# Designing a minibinder for a Listeria DUF2513 domain-containing protein

Target sequence: MKINYDCIRDVLLSVRDQEEYGDLHSDFFTESLGDKYSFHELANAVSLILYEGLAVGDYPTGNMDGNYDYIIRFLTVSGDQFINSVKDDSVWSKAKEEVKNNPIQTLFSFAQIAVSFFR

Starting binder: SNLPTMSEKIKMDKLADIAEELEEGAAAYFKEDLAESKKTESEEAYQAKKAWYEEILRILSEAITLFKNHADVDVVKNTLEQFIAAAQ

Structure prediction before any mutation:
């Protein structure tokens, strides 16, 4: 199955938005994201999130209803940093406007931020 | 070798999209600034500015290619540091 990066992003954003409610079970994601992603896509995204260490939780397992049971408990530091790197924000929108008038400083700032995303 | 993780590949894809838009805007500005420099500055100053802008765009284009190819993280970091040095 191909990696659905949009699904991964949306799952992680949902976890961050709900983190203080405790563990998030498969039903939560099916109800909140089921209009956009199938239950297979959601389970696959959660498996990859857990495998890559972006969150802590329980891997999807098949259930008697033909769906998957899984849990995300909380984001790791890596998961939080990942969200910060992929969510839309005003910094990138502002840079796209500023480059037209001050390209050297804009590109310098972009590169400084970009290098910080890597180990 | 330091191959990127899945999360790093996703970051590289996003950075490539942003960098392409910034590259387009910077190139347009550089073209106009060089045209003015050619009229108002010495040939030596014009050629120095032109060489500087060409180096900036060359390294940026290389970084975009590395992002799109999910290149080795050490290579990506080194290219970004080279770009930072050139742009200061």

All structures and outcomes here come from computation, not from laboratory measurement.

## Helix 1 and the binder's ends

Q: What do S7R, K14A and A87L do to the starting binder?

A: The modelled interface improves, and this variant becomes the reference. S7 only grazes target F82, whereas R7 packs against target L54 and F82, forms a salt bridge with E52, and hydrogen-bonds to S78 and the E52 backbone. A14 rests on target V86, and L87 extends alanine's contact with target F108 to I104 and L107. Any of the three may contribute.

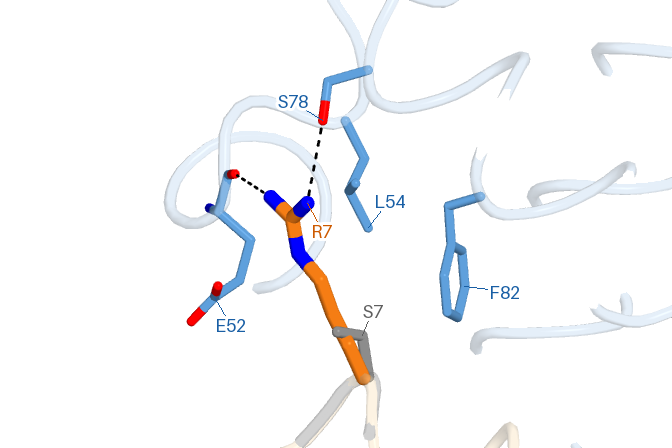
S7R near target E52, L54, S78 and F82, with the old side chain gray, the new one orange and target residues blue. These views use one predicted model apiece and draw its polar contacts as dashes; a bond that most other predictions lack is treated as absent in the text.

Q: How do M6I, D13T and T65R fare?

A: They are predicted to be tolerated, without gain, so the reference stays. I6 keeps target E52 but loses Y5 and I8. T13 removes a negative charge beside target D6, although binder D17 now approaches it. Position 65 makes no lasting contact.

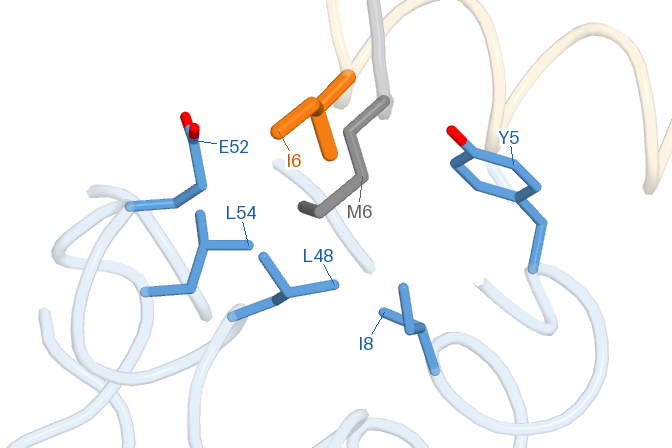
M6I near target Y5, I8 and E52.

Q: What follows from K11I and A14F?

A: The pair is predicted to be damaging. Position 11 trades target F82 for F118, and position 14 trades target V86 for W92. Binder I10 also loses target V86, suggesting disturbed local packing.

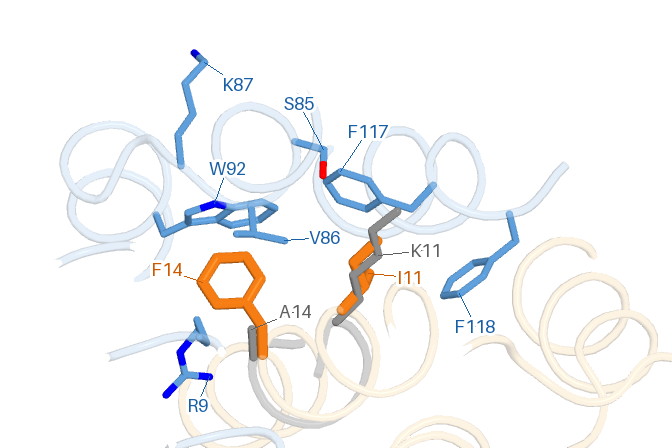
K11I and A14F near target V86, W92, F117 and F118.

Q: What if N2S accompanies K11I and A14F?

A: The modelled interface deteriorates. S2 lacks asparagine's hydrogen bond to target R119. I11 adds target F118 and F14 adds target Y5 and W92, but binder M6 loses target Y5 and I8. New contacts need not mean a better fit.

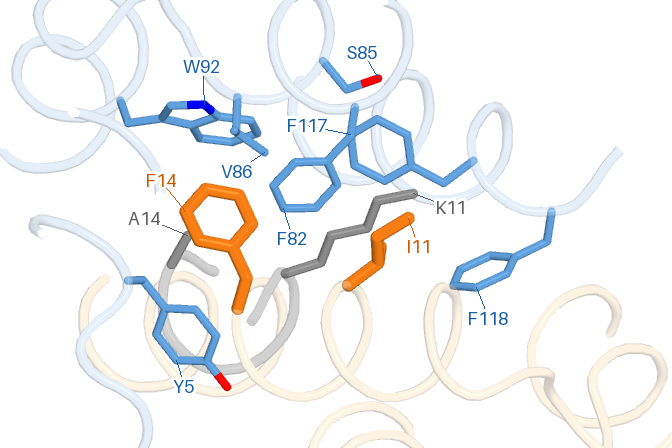
K11I and A14F near target Y5, F82, W92 and F118.

## The hydrophobic face and its rim

Q: What is the effect of L22V, Y53F and L80K?

A: This set is predicted to be severely damaging, and the binder cannot be placed reliably. In the reference, L22 nestles among target A95, K96, V99, L107 and F110, L80 meets target A114 and V115, and Y53 brushes target I104. Shortening one leucine and putting a charge in place of the other plausibly spoils nonpolar packing.

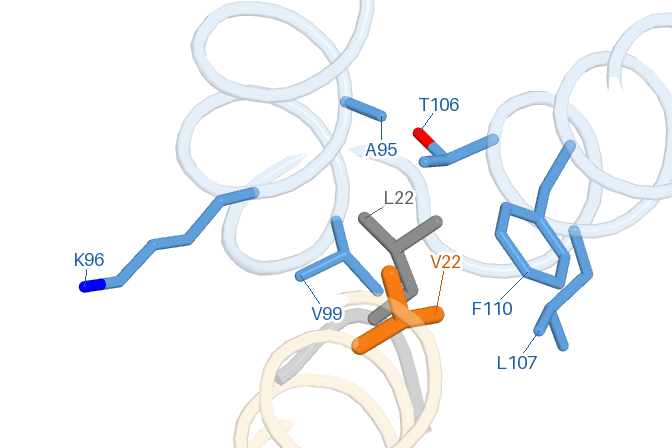
L22V near target A95, V99, L107 and F110.

Q: Do M12Q and D13S change anything?

A: The modelled interface holds level, and the reference stands. Q12 touches target F118 as methionine does. S13 removes the like charge near target D6 but makes little contact itself.

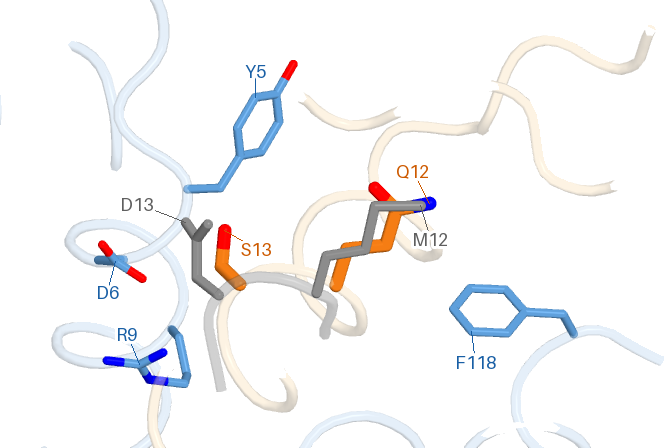
D13S and M12Q near target Y5, D6, R9 and F118.

Q: How do two tryptophans, D13W and Y53W, perform?

A: They are predicted to be damaging. W13 gains packing with target Y5, and W53 with target I104. However, binder M6 and I10 lose contacts, so the bulk may displace neighbours.

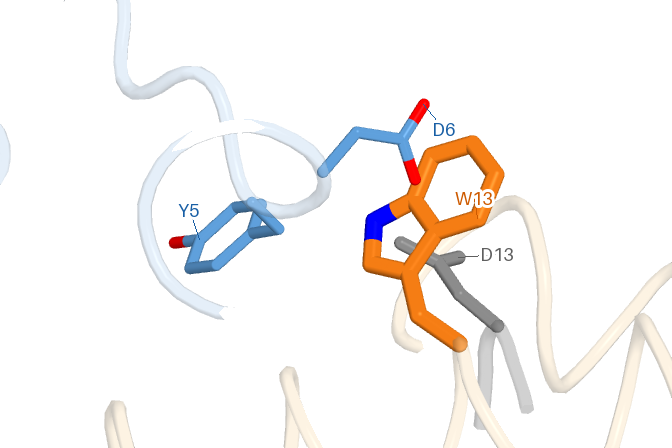
D13W near target Y5 and D6.

## Polar contacts near the start of helix 1

Q: What happens with R7Y and W52V?

A: The modelled interface deteriorates. Y7 still hydrogen-bonds to target E52, but lacks the salt bridge and the bond to target S78. V52 gives up tryptophan's contact with target I104. Either loss could matter.

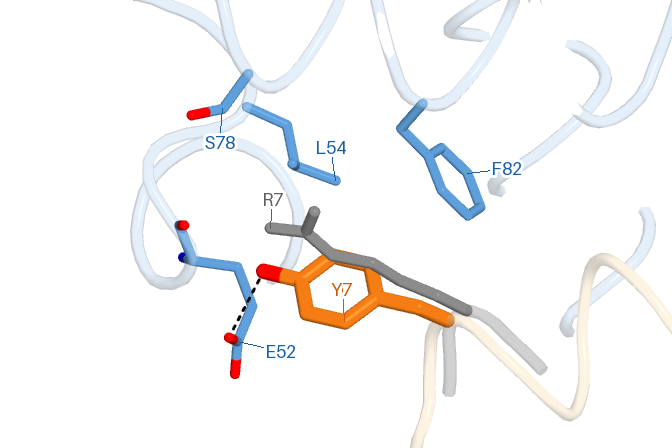
R7Y near target E52, L54, S78 and F82.

Q: And with R7S and D13N?

A: This variant is predicted to be damaging. S7 retains only target F82, while N13 skims target Y5 and D6. Since other small polar residues at 13 appear in tolerated variants, losing arginine's network is the likelier cause.

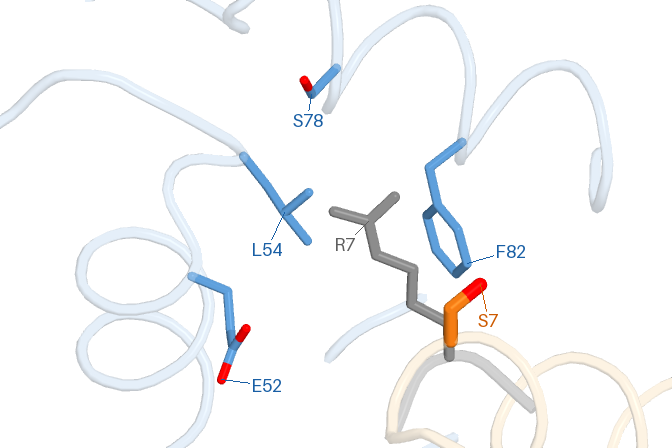
R7S near target E52, L54, S78 and F82.

Q: Where do N2E, E8W and V76M lead?

A: The modelled interface deteriorates. W8 and M76 preserve packing against target F118, but both N2's hydrogen bond and E8's salt bridge to target R119 disappear, which may explain the decline.

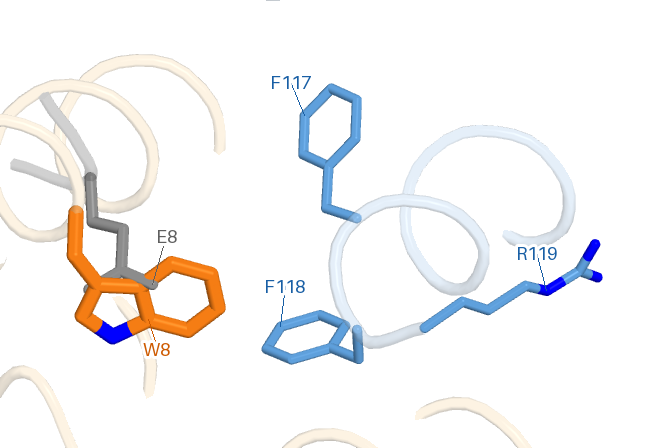
E8W near target F117, F118 and R119.

## Packing along helices 1 and 3

Q: How does the binder respond to A14M and L87I?

A: The mutations are predicted to be damaging. M14 keeps target V86 and adds F117, while I87 loses target I104. Isoleucine branches closer to the backbone than leucine and may fit less well here, though its effect is not isolated.

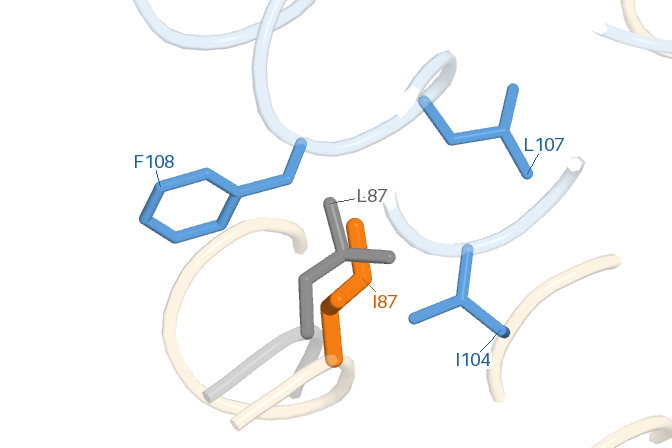
L87I near target I104, L107 and F108.

Q: What comes of K11D and F83M?

A: The modelled interface deteriorates. D11 touches target V86 instead of F82 and F117, whose rings probably suit lysine's long hydrocarbon stem better than a short acid. M83 keeps phenylalanine's partners, target L107 and A111.

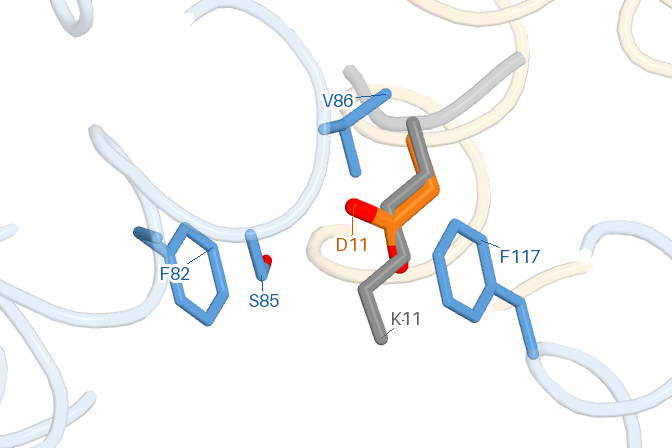
K11D near target F82, V86 and F117.

Q: What about D13T together with A14F?

A: The pair is predicted to be advantageous and gives the new reference. T13 replaces a like-charge encounter with packing against target Y5, D6 and R9, and binder D17 gains a salt bridge to target R9. F14 reaches beyond target V86 to R9, L13 and K87, rather than toward W92 as in earlier variants. The ring's value apparently depends on its neighbours.

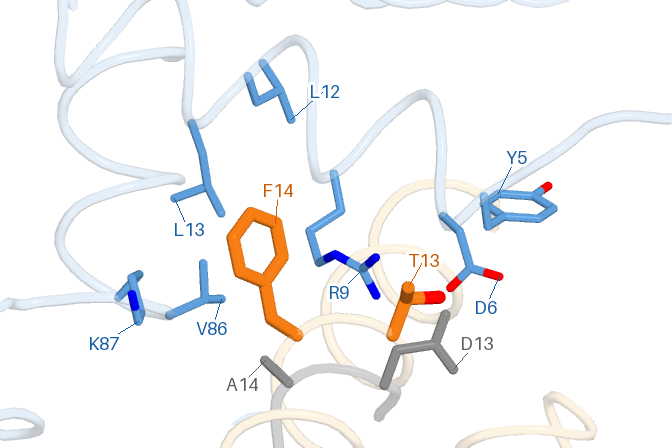
A14F and D13T near target Y5, R9, L13 and V86.

Q: How do L22M and L87V compare with this reference?

A: They are predicted to be tolerated, but are not carried forward. M22 exchanges target L107 and F110 for T106, and V87 keeps only target F108. The contacts do not explain why these losses cost so little.

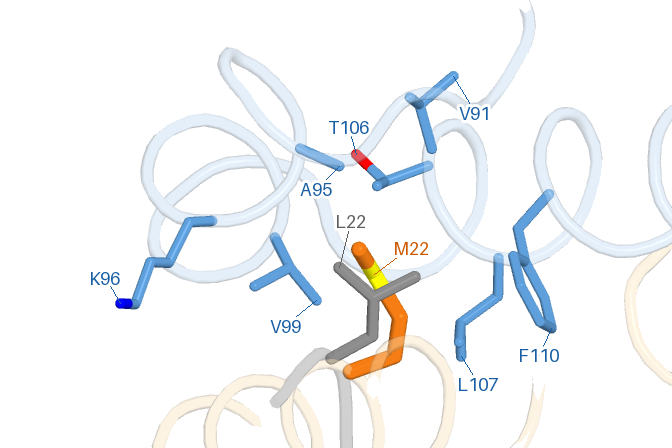
L22M near target A95, V99, T106 and F110.

## The target-facing side of helix 1

Q: What do R7A and K11L do?

A: The modelled interface deteriorates sharply. A7 cannot make arginine's polar bonds to target E52 and S78. L11 adds target F118 but loses a hydrogen bond to the F117 backbone. The result fits the other variants that remove R7.

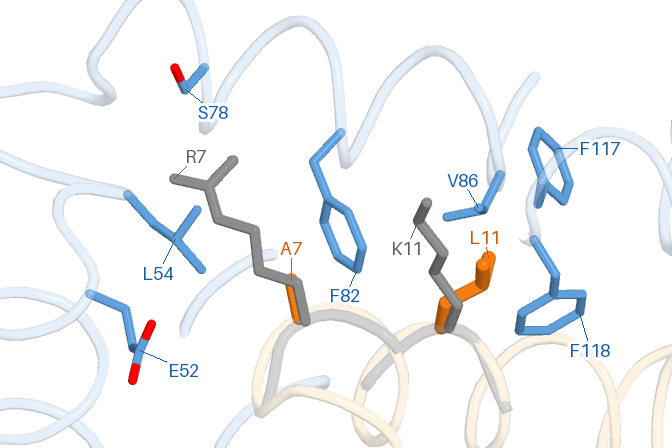
K11L and R7A near target E52, S78, F82 and F117.

Q: How do M6E and F14Q turn out?

A: They are predicted to be severely damaging. Q14 loses the ring's contacts with target L13 and K87. E6 hydrogen-bonds to target Y5 but leaves E52, perhaps through charge repulsion. Both mutations make nonpolar contact positions polar.

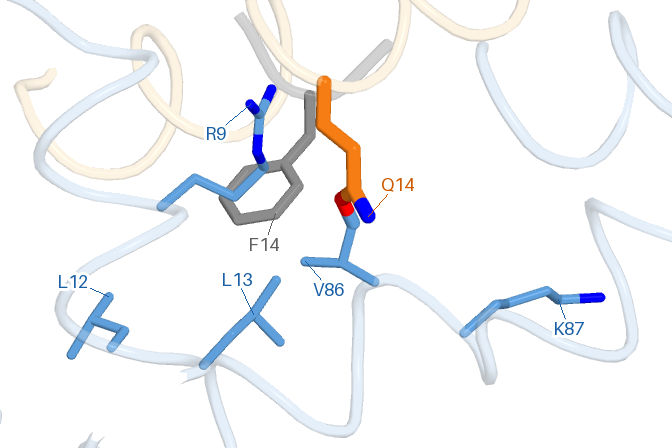
F14Q near target R9, L13, V86 and K87.

Q: What results from T13F and L15F?

A: The modelled interface deteriorates greatly. F13 loses threonine's contact with target R9, while F15 keeps leucine's partners and adds target V86. Crowding is possible, but the contacts alone do not explain so large a drop.

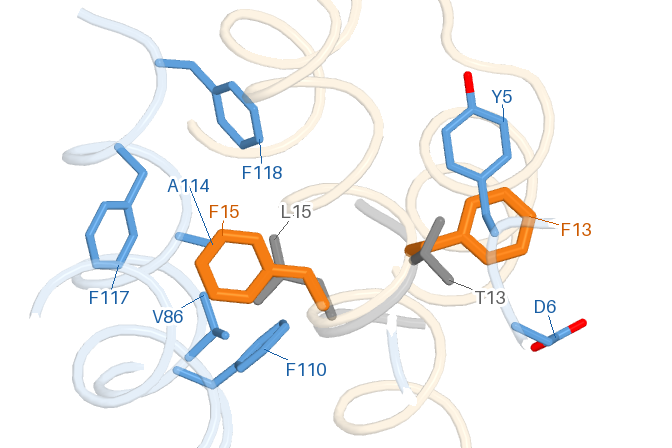
L15F and T13F near target Y5, V86, F110 and F117.

Q: What happens when M6I is paired with K11I?

A: This variant is predicted to be advantageous and becomes the reference. I6 keeps methionine's partners, target L48 and E52. I11 gives up the hydrogen bond to the target F117 backbone but packs against F118 as well as F82, V86 and F117. A nonpolar side chain plausibly suits this aromatic patch, though neither mutation is tested alone.

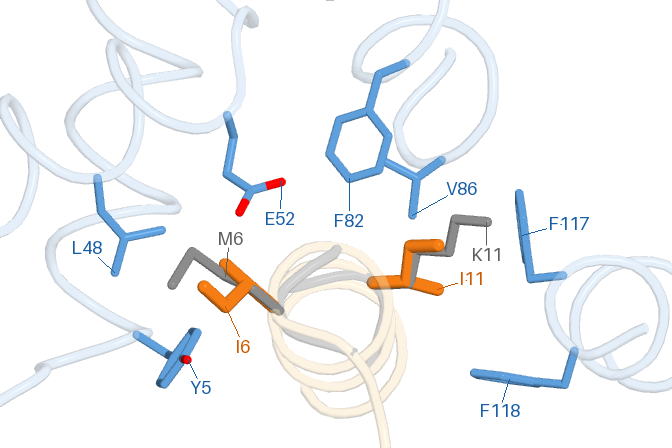
K11I and M6I near target L48, F82, F117 and F118.

Q: How do K9L, T13K and F30W fare?

A: Together they are predicted to be severely damaging. L9 still touches target Y5, and W30 adds target L107. K13 gains a salt bridge to target D6 but loses packing with Y5 and R9, and binder D17 also stops packing against target R9. Disruption of this rim may outweigh the gains.

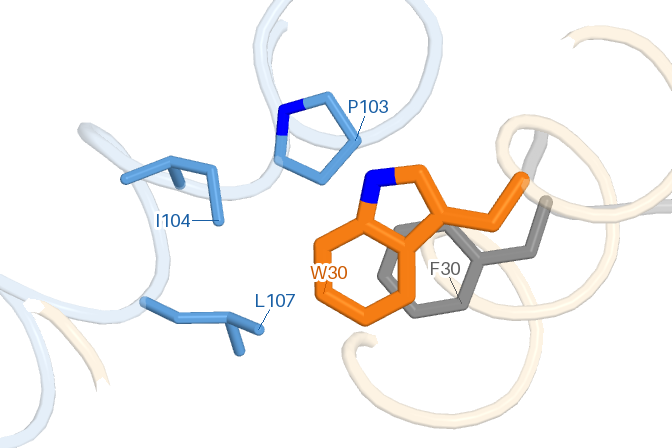
F30W near target P103, I104 and L107.

## The whole interface

The best design carries M6I, S7R, K11I, D13T, K14F and A87L, and its modelled interface is far better than the starting one.

Final binder: SNLPTIREKIIMTFLADIAEELEEGAAAYFKEDLAESKKTESEEAYQAKKAWYEEILRILSEAITLFKNHADVDVVKNTLEQFIAALQ

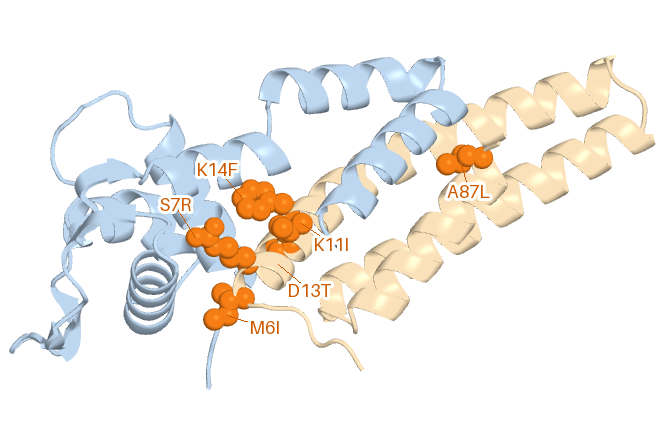
The final complex, with the target pale blue, the binder pale orange and side chains that differ from the start as orange spheres.

The predictions favor a broad hydrophobic face with specific polar contacts along its edge. On binder helix 1, I10, I11, L15, I18 and L22 cover a surface that includes target F82, W92, F110, F117 and F118. On helix 3, L80, F83, I84 and L87 follow the target from I104 to V115.

Binder position 7 favors arginine, which engages target E52 and S78; every variant that replaces it fares worse. Binder D17 and E21 supply acidic partners for target R9 and K96. Position 6 accepts methionine or isoleucine, and position 13 suits a small, neutral polar residue. Binder F14 and I11 appear to depend on context, featuring in improved designs with T13 and in poorer ones with D13.

The predictions argue against large residues at binder position 13, acids at 6 or 11, glutamine at 14, phenylalanine at 15, and valine at 22 combined with lysine at 80. Each warning comes from mutations made together, so it applies most firmly to those combinations.